Designing a nanobody against a Bacillaceae cupin

The surface this nanobody covers is a set of strands and adjoining loops on a cupin from Bacillaceae, where exposed leucines and an isoleucine lie among charged side chains. The effects described here, like the structures behind them, are computed predictions that no experiment has checked.

The target, which may be one domain of a larger protein: MNIFKLTGKHITHYHSNVHSFPLALTRDAAHIQLMTLQKGNKIGLHRATTPQRLYCVSGLLEVRNESSIELVKPYHCVQWEQGELHETIALEDAQLIVIETNSFH

The starting nanobody: QVQLVESGGGLVQAGGSLRLSCAASGFTIRGKALRWYRQAPGKEREWVAAIYKSQPSGYYADSVKGRFTISRDNAKNTVYLQMNSLKPEDTAVYYCNVATPDKERGAIDYWGQGTQVTVSA

Here is the predicted structure of the unmutated complex.
């Protein structure tokens, strides 16, 4: 599993003042979910059927695979590969986005 | 045999300080996820503080941030929680938790039996 910080872009076109955080570019169909997870609750242990990215929007998450236990903070992503055993636990009430697809760019 | 034993709890006045210790035996704490939880009477157990392998500076629940500090001593195989500016709402049983990766379960959690902290008004 790979954990990385989202890179933001400041957008000023058309008199805008917005920060954009690109999540993914995909070549195939993607399942995309916004999820809420109350503290102490979990997305239970299972194997990824496709490559998967989980983005912490708010709160604090612990993520686990077969060899690691790590923290995922807001504006960070964890990526799991197809077939990888994984579990996600909310340390604090969390909002997260999950993207599942056969092709991340 | 894995054991975690908490100590350092007690009765303290509001504004006071306590230092909790969690001595581990049967495994090393180096490279493990190290956490403190607490449970007040009639409430669910809640996370308080953690250290992760890749993020050793410690992370804290909002309710304790700036007052509590998690640390470890790998040579003594011990986890600490320094609690300053204690409030009556910090009254709880405090539990040490160590998690280790597992190929089948993702991780195995080890829990201590807890130490009581009581903060009087």
């Amino acid at each position: 599993m790979n954990i990385f910080k989202l890179t933001g872009k400041h957008i000023t076109h058309y008199h805008s003042n917005v920060h954009s955080f690109p999540l993914a570019l995909t070549r195939d169909a993607a399942h995309i979910q916004l999820m809420t997870l109350q503290k102490g609750n979990k997305i239970g242990l299972h194997r990824a059927t496709t490559p998967q990215r989980l983005y912490c929007v708010s709160g604090l998450l612990e993520v686990r695979n077969e060899s690691s236990i790590e923290l995922v903070k807001p504006y960070h992503c964890v990526q799991w590969e197809q077939g990888e055993l994984h579990e996600t636990i909310a340390l604090e009430d969390a909002q997260l986005i999950v993207i599942e697809t056969n092709s991340f760019h | 045999q894995v054991q975690l034993v908490e100590s350092g709890g007690g009765l303290v006045q509001a504004g006071g300080s306590l230092r909790l210790s969690c001595a581990a035996s049967g495994f090393t704490i180096r490279g493990k996820a190290l956490r403190w939880y607490r449970q007040a009477p009639g409430k669910e157990r809640e996370w308080v503080a953690a250290i992760y392998k890749s993020q050793p500076s410690g992370y804290y629940a909002d309710s304790v941030k700036g007052r509590f500090t998690i640390s470890r001593d790998n040579a003594k195989n011990t986890v600490y929680l320094q609690m300053n500016s204690l409030k009556p709402e910090d009254t709880a049983v405090y539990y040490c938790n160590v998690a280790t990766p597992d190929k089948e379960r993702g991780a195995i959690d080890y829990w201590g039996q807890g130490t009581q902290v009581t903060v009087s008004a």

Numbering runs sequentially along each chain and follows no antibody scheme. At the start, binder Y52 in CDR2 lies against target I69, E70, L71 and L91 and hydrogen-bonds to target E62. Binder R35 and D109 form salt bridges with target E62 and R64, respectively. Framework residue W47 covers target L60, L91 and E92, while CDR3 reaches the target loop around S67. Each step makes one or more substitutions in the working design, the best so far, which is initially the starting nanobody.

Step 1 combines R35→Y in CDR1 with R105→V and G106→T in CDR3, and the model predicts greatly impaired binding. R35 pairs with target E62, although it also sits near the like charge of target R64, while the other two positions only graze the target. The variant has no reliable placement on the cupin. Tyrosine cannot make the salt bridge, a plausible cost, but the three substitutions cannot be judged separately.

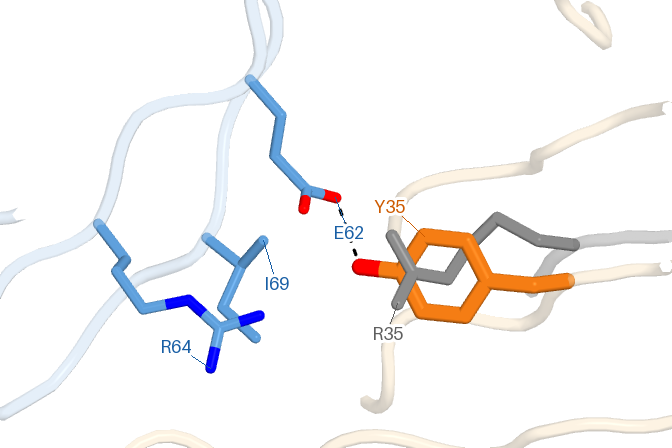
Binder R35→Y beside target E62, R64 and I69, with the old side chain in gray, the new one in orange and target residues in blue. These views use one predicted model apiece and draw its polar contacts as dashes; some don't hold up in repeat predictions, and the text doesn't count them.

Given P101→Y in CDR3, the variant of step 2 is expected to bind less well than the working design. Proline rests on target S67, S68 and I69, whereas tyrosine lies against target E66 and L85. Binder A107 also loses touch with target I69, though R35 gains packing on target E62. The compact proline ring, which restricts the backbone, may hold CDR3 against this loop in a way that tyrosine does not.

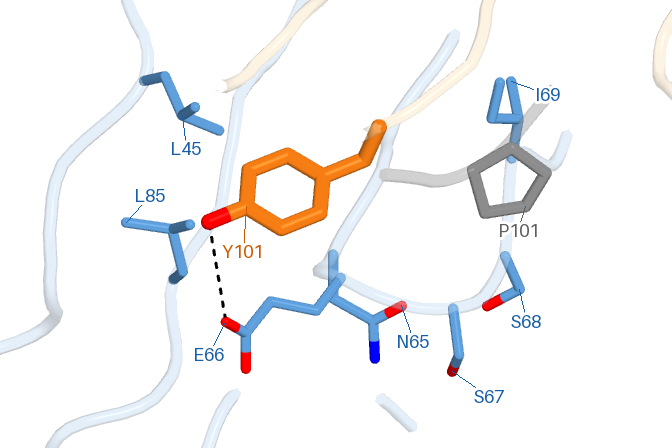
Binder P101→Y with target L45, the N65 to I69 stretch and L85.

Step 3 introduces Y52→K, D102→I and G106→D, for a large predicted loss of affinity. The model cannot settle on a bound arrangement. The two CDR3 positions have little contact to lose, but Y52 is central, and a flexible, charged lysine is probably a poor replacement for a ring lying on the target's leucines.

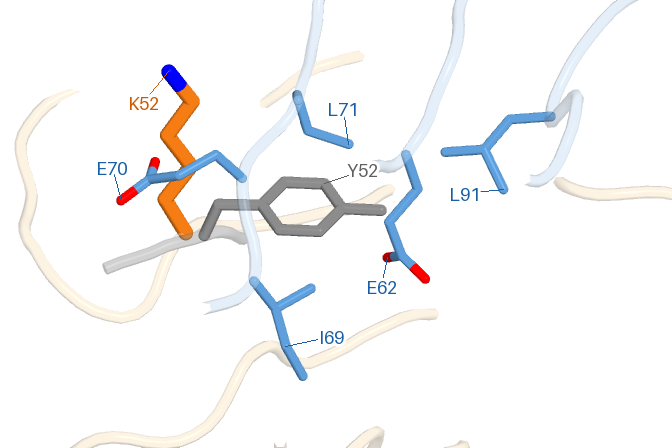
Binder Y52→K among target E62, I69, E70, L71 and L91.

In step 4, K103→F, R105→D and A107→V together place the variant far below the working design in predicted binding. Of these CDR3 residues, only A107 sits firmly on the target, at R64 and I69. No dependable complex emerges. Two positive charges are removed and a negative one is added near a glutamate-rich surface, which may matter, but there are no new contacts to check this against.

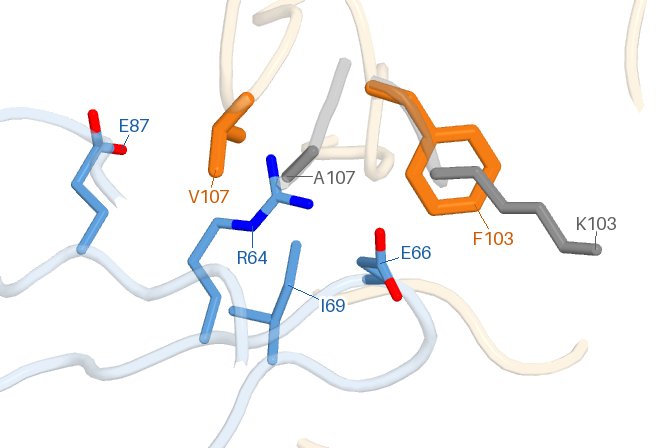
Binder K103→F and A107→V near target R64, E66, I69 and E87.

For Y52→H, Y59→W and D102→K in step 5, the model gives much weaker binding. Y59, also in CDR2, ordinarily lies on target L71 and K73, so both tyrosines around L71 change at once. Histidine is smaller and more polar, and tryptophan is bulkier. Either could disturb the fit, but the variant's position on the target is too uncertain to say.

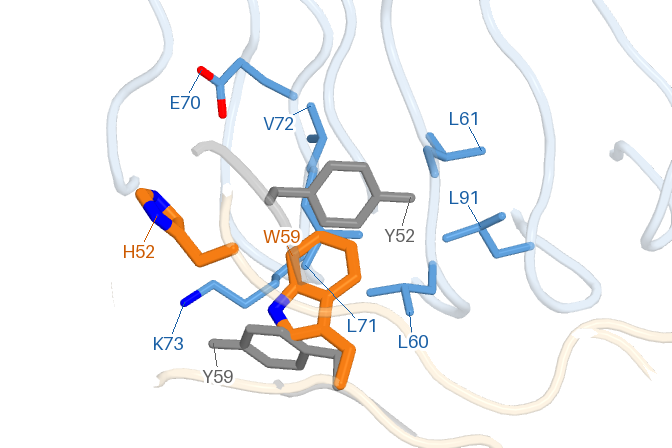
Binder Y52→H and Y59→W, laid onto the earlier design's pose, near target L60, E70, L71, K73 and L91.

With Y52→S alone, step 6 is expected to fall short of the working design in binding. Serine touches and hydrogen-bonds to target E70, but gives up the bond to E62 and the packing on E62, I69, L71 and L91. Binder A107 again leaves target I69. A new hydrogen bond apparently cannot make up for the broad surface of the ring.

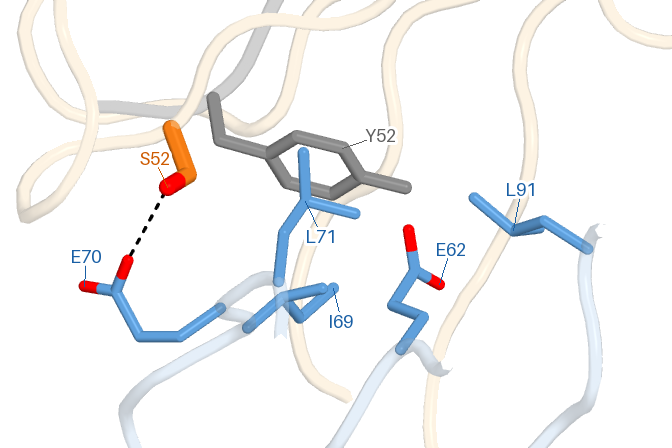
Binder Y52→S with target E62, I69, E70, L71 and L91.

Step 7 brings Y52→F, E104→D and A107→V, and predicted affinity is about the same. Phenylalanine keeps all the packing of tyrosine and loses only the hydrogen bond to target E62. V107 shifts from target R64 toward S67 and S68 while keeping I69, and D104 makes no lasting contact. The ring therefore seems to matter more than its hydroxyl, although the other substitutions could mask a cost. The working design stays as it is.

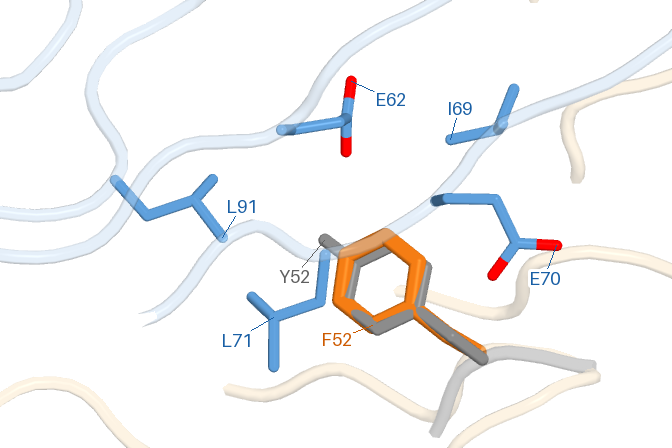
Binder Y52→F with target E62, I69, E70, L71 and L91.

The model ranks step 8, Q55→I with P101→V and D102→H, below the working design for binding. Isoleucine touches target L71 just as glutamine does, and H102 has no persistent contact. Valine at 101 trades target S67, S68 and I69 for E66. This echoes step 2 and makes the missing proline a reasonable suspect.

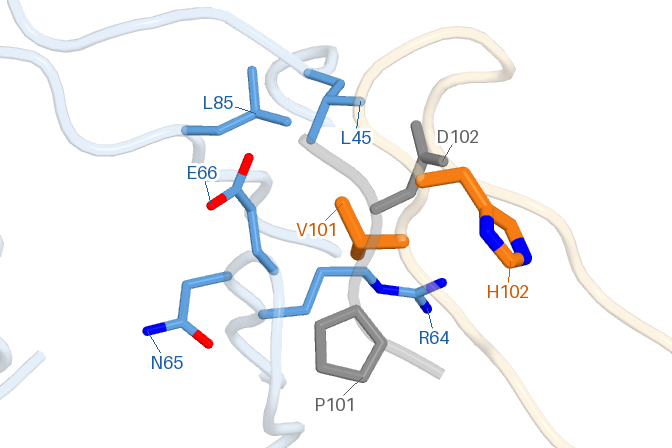
Binder P101→V and D102→H, with the old binder laid onto the new pose, near target L45, R64, N65, E66 and L85.

Step 9 makes Y52→R, D102→E and A107→Q, and modelled binding is severely impaired. No convincing docked structure results. Arginine might seem a good partner for target E62 or E70, but it would also put charge on the nonpolar patch that tyrosine covers. Glutamine may in addition crowd the space that A107 occupies beside target R64 and I69.

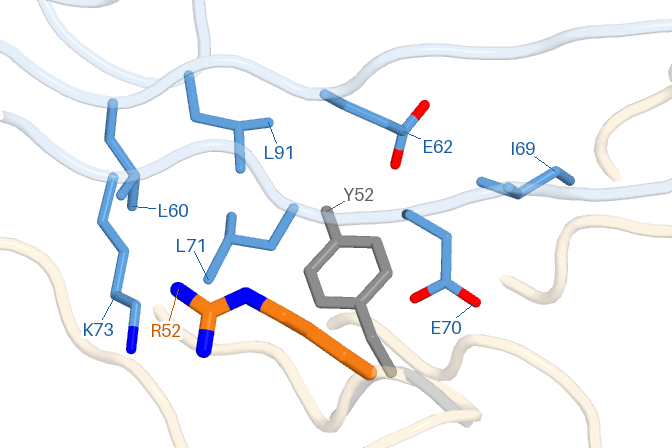
Binder Y52→R, laid onto the earlier design's pose, near target E62, I69, E70, L71 and L91.

Given Y52→D, Y59→K and R105→G, step 10 is expected to bind far less well than the working design, and its placement is again unresolved. Both rings around target L71 are gone. In the earlier arrangement, aspartate would sit near target E62 and E70, and lysine near target K73, so repulsion may add to the loss of packing.

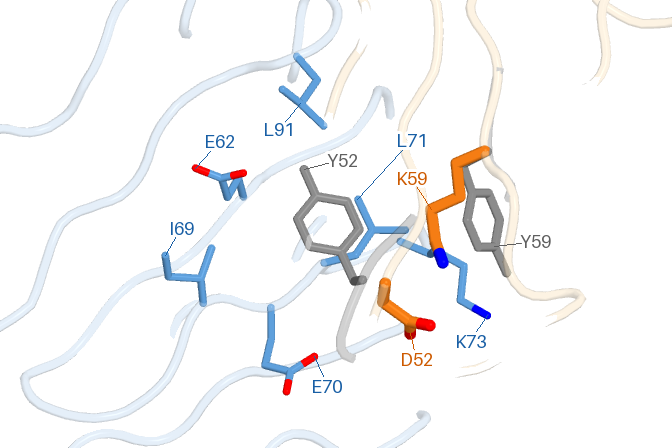
Binder Y52→D and Y59→K, laid onto the earlier design's pose, near target E62, E70, L71 and K73.

Step 11 is the single substitution Q55→S in CDR2, which gives a predicted gain in affinity. Glutamine leans on target L71, whereas serine has no consistent contact, so the contacts at this position do not explain the gain. Perhaps a short polar side chain lets its neighbors settle: in this variant binder Y59 hydrogen-bonds to target K73, and framework residue D62 makes a backbone hydrogen bond with target E92. The variant becomes the working design, and Q55→S is carried forward.

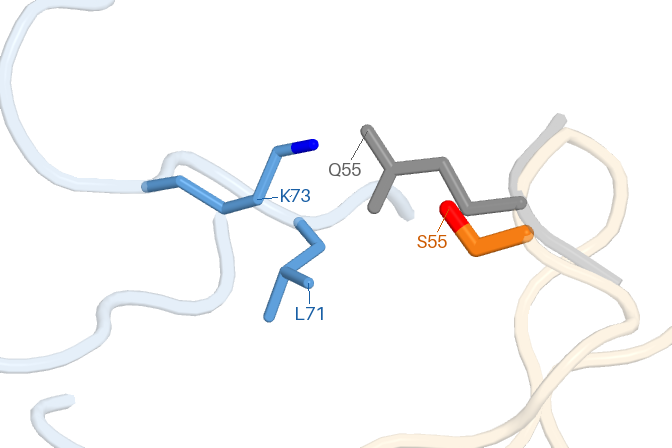
Binder Q55→S beside target L71 and K73.

In step 12, P101→N places the variant below the new working design in predicted binding. Asparagine touches target S67 and hydrogen-bonds to its backbone, but does not cover S68 or I69. As in step 6, the added hydrogen bond seems a poor exchange for a close fit.

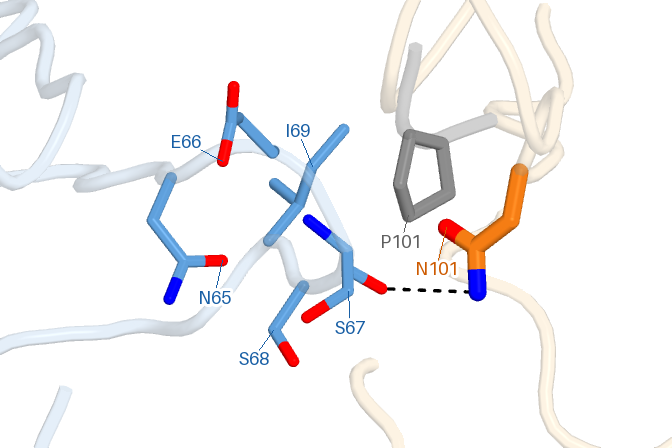
Binder P101→N along target N65, E66, S67, S68 and I69.

For K103→A in step 13, the model predicts weaker binding. Lysine and alanine both merely brush target E66 and L85, so direct contacts offer no explanation. The lysine may supply a longer-range attraction to E66 and other acidic target residues.

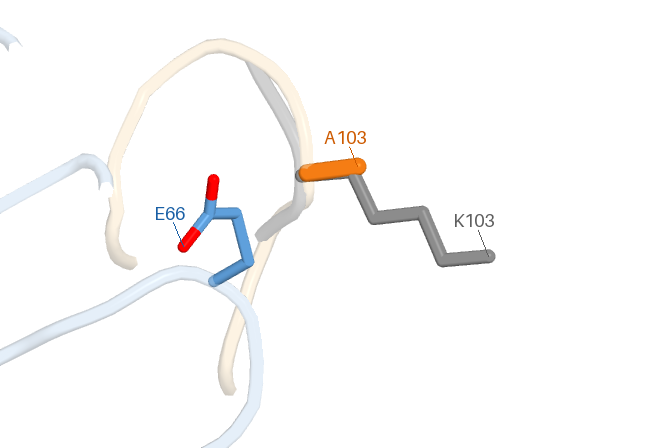
Binder K103→A near target E66.

With S54→I, Y59→K and A107→S, the variant of step 14 is expected to trail the working design in binding by a wide margin. The model finds no trustworthy complex. Isoleucine cannot reproduce the side-chain hydrogen bond from binder S54 to target E70, and lysine replaces a tyrosine that both packs against and bonds to target K73. The serine at 107 also makes a packing position more polar, and any of these could contribute.

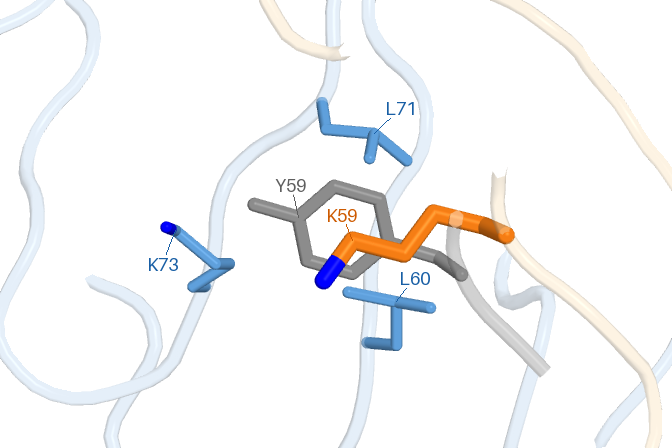
Binder Y59→K beside target L60, L71 and K73.

Step 15 combines Y52→F, A99→Y and P101→L, for a large predicted drop in affinity with no well-defined binding position. Since phenylalanine is tolerated in step 7, suspicion falls more on CDR3. There a large ring replaces an alanine that just reaches target R64 and I69, and the proline is removed once again.

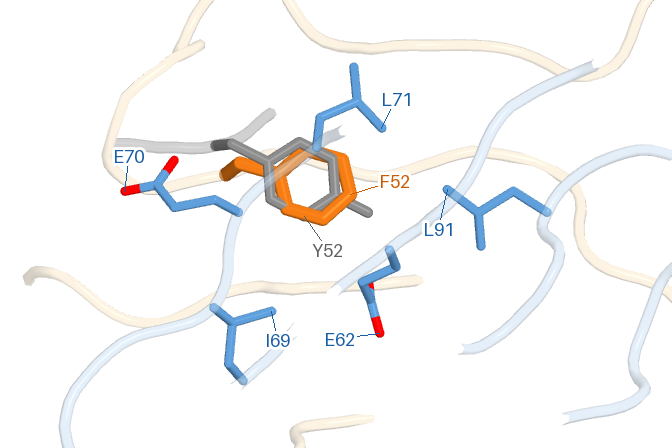
Binder Y52→F with target E62, I69, E70, L71 and L91.

Predicted binding puts Y52→W, step 16, below the working design. Tryptophan keeps a hydrogen bond to target E62 and still covers I69, E70, L71 and L91. However, it no longer packs on E62, and binder D62 loses its backbone hydrogen bond with target E92. The larger ring may shift the nanobody a little, which suggests that shape matters here as well as aromatic character.

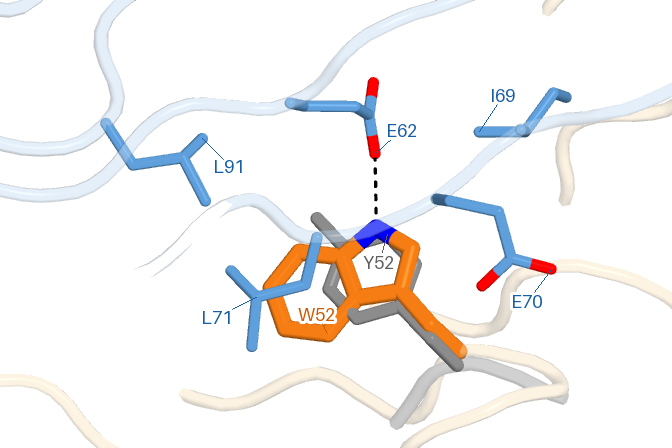
Binder Y52→W with target E62, I69, E70, L71 and L91.

For T100→V, D102→A and E104→I in step 17, the model predicts improved binding. V100 and A102 remain at the fringe of target I69 and E66, respectively, like the residues they replace. Glutamate 104 only skims target L45 and L85, whereas I104 makes a backbone hydrogen bond with target E66. Removing two negative charges may let CDR3 approach that glutamate more easily, though no substitution can be credited alone. All three are carried forward.

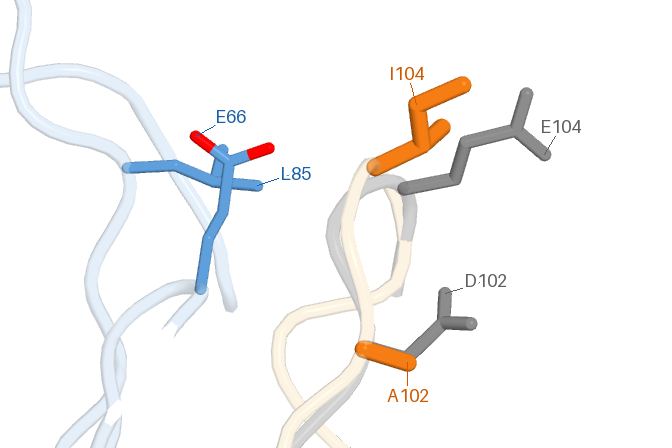
Binder E104→I and D102→A near target E66 and L85.

This variant is the best design overall. It carries Q55→S, T100→V, D102→A and E104→I, and is predicted to bind far better than the starting nanobody, with moderate confidence in the modelled interface. In this complex binder S55 does rest against target L71.

The final sequence: QVQLVESGGGLVQAGGSLRLSCAASGFTIRGKALRWYRQAPGKEREWVAAIYKSSPSGYYADSVKGRFTISRDNAKNTVYLQMNSLKPEDTAVYYCNVAVPAKIRGAIDYWGQGTQVTVSA

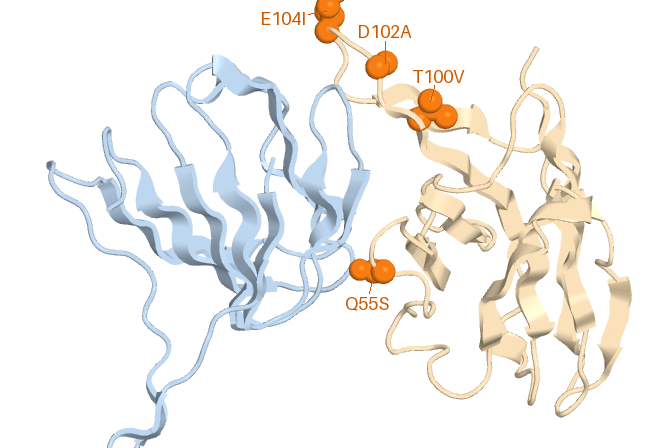
The whole final complex, with the target in pale blue, the binder in pale orange and the side chains that differ from the start as orange spheres.

The predictions favor a binder that covers the target's L60, I69, L71 and L91 with well-fitted rings. Position 52 needs tyrosine, or possibly phenylalanine, since both serine and tryptophan do worse. Y59 and the untested W47 complete this cover, and serine is preferred to glutamine at 55. Around the patch, the best design keeps binder R35 paired with target E62, D109 with target R64, and S54 with target E70, although no step isolates these contacts.

In CDR3, the predictions favor proline at 101 against target S67 to I69, lysine at 103, and a small nonpolar residue at 107, with valine, alanine and isoleucine as a group at 100, 102 and 104. They argue against trading ring packing for a lone hydrogen bond, replacing the proline, or stripping positive charge from position 103. Charged residues at 52 and 59 are also best avoided, as every combination containing one fares far worse in the model.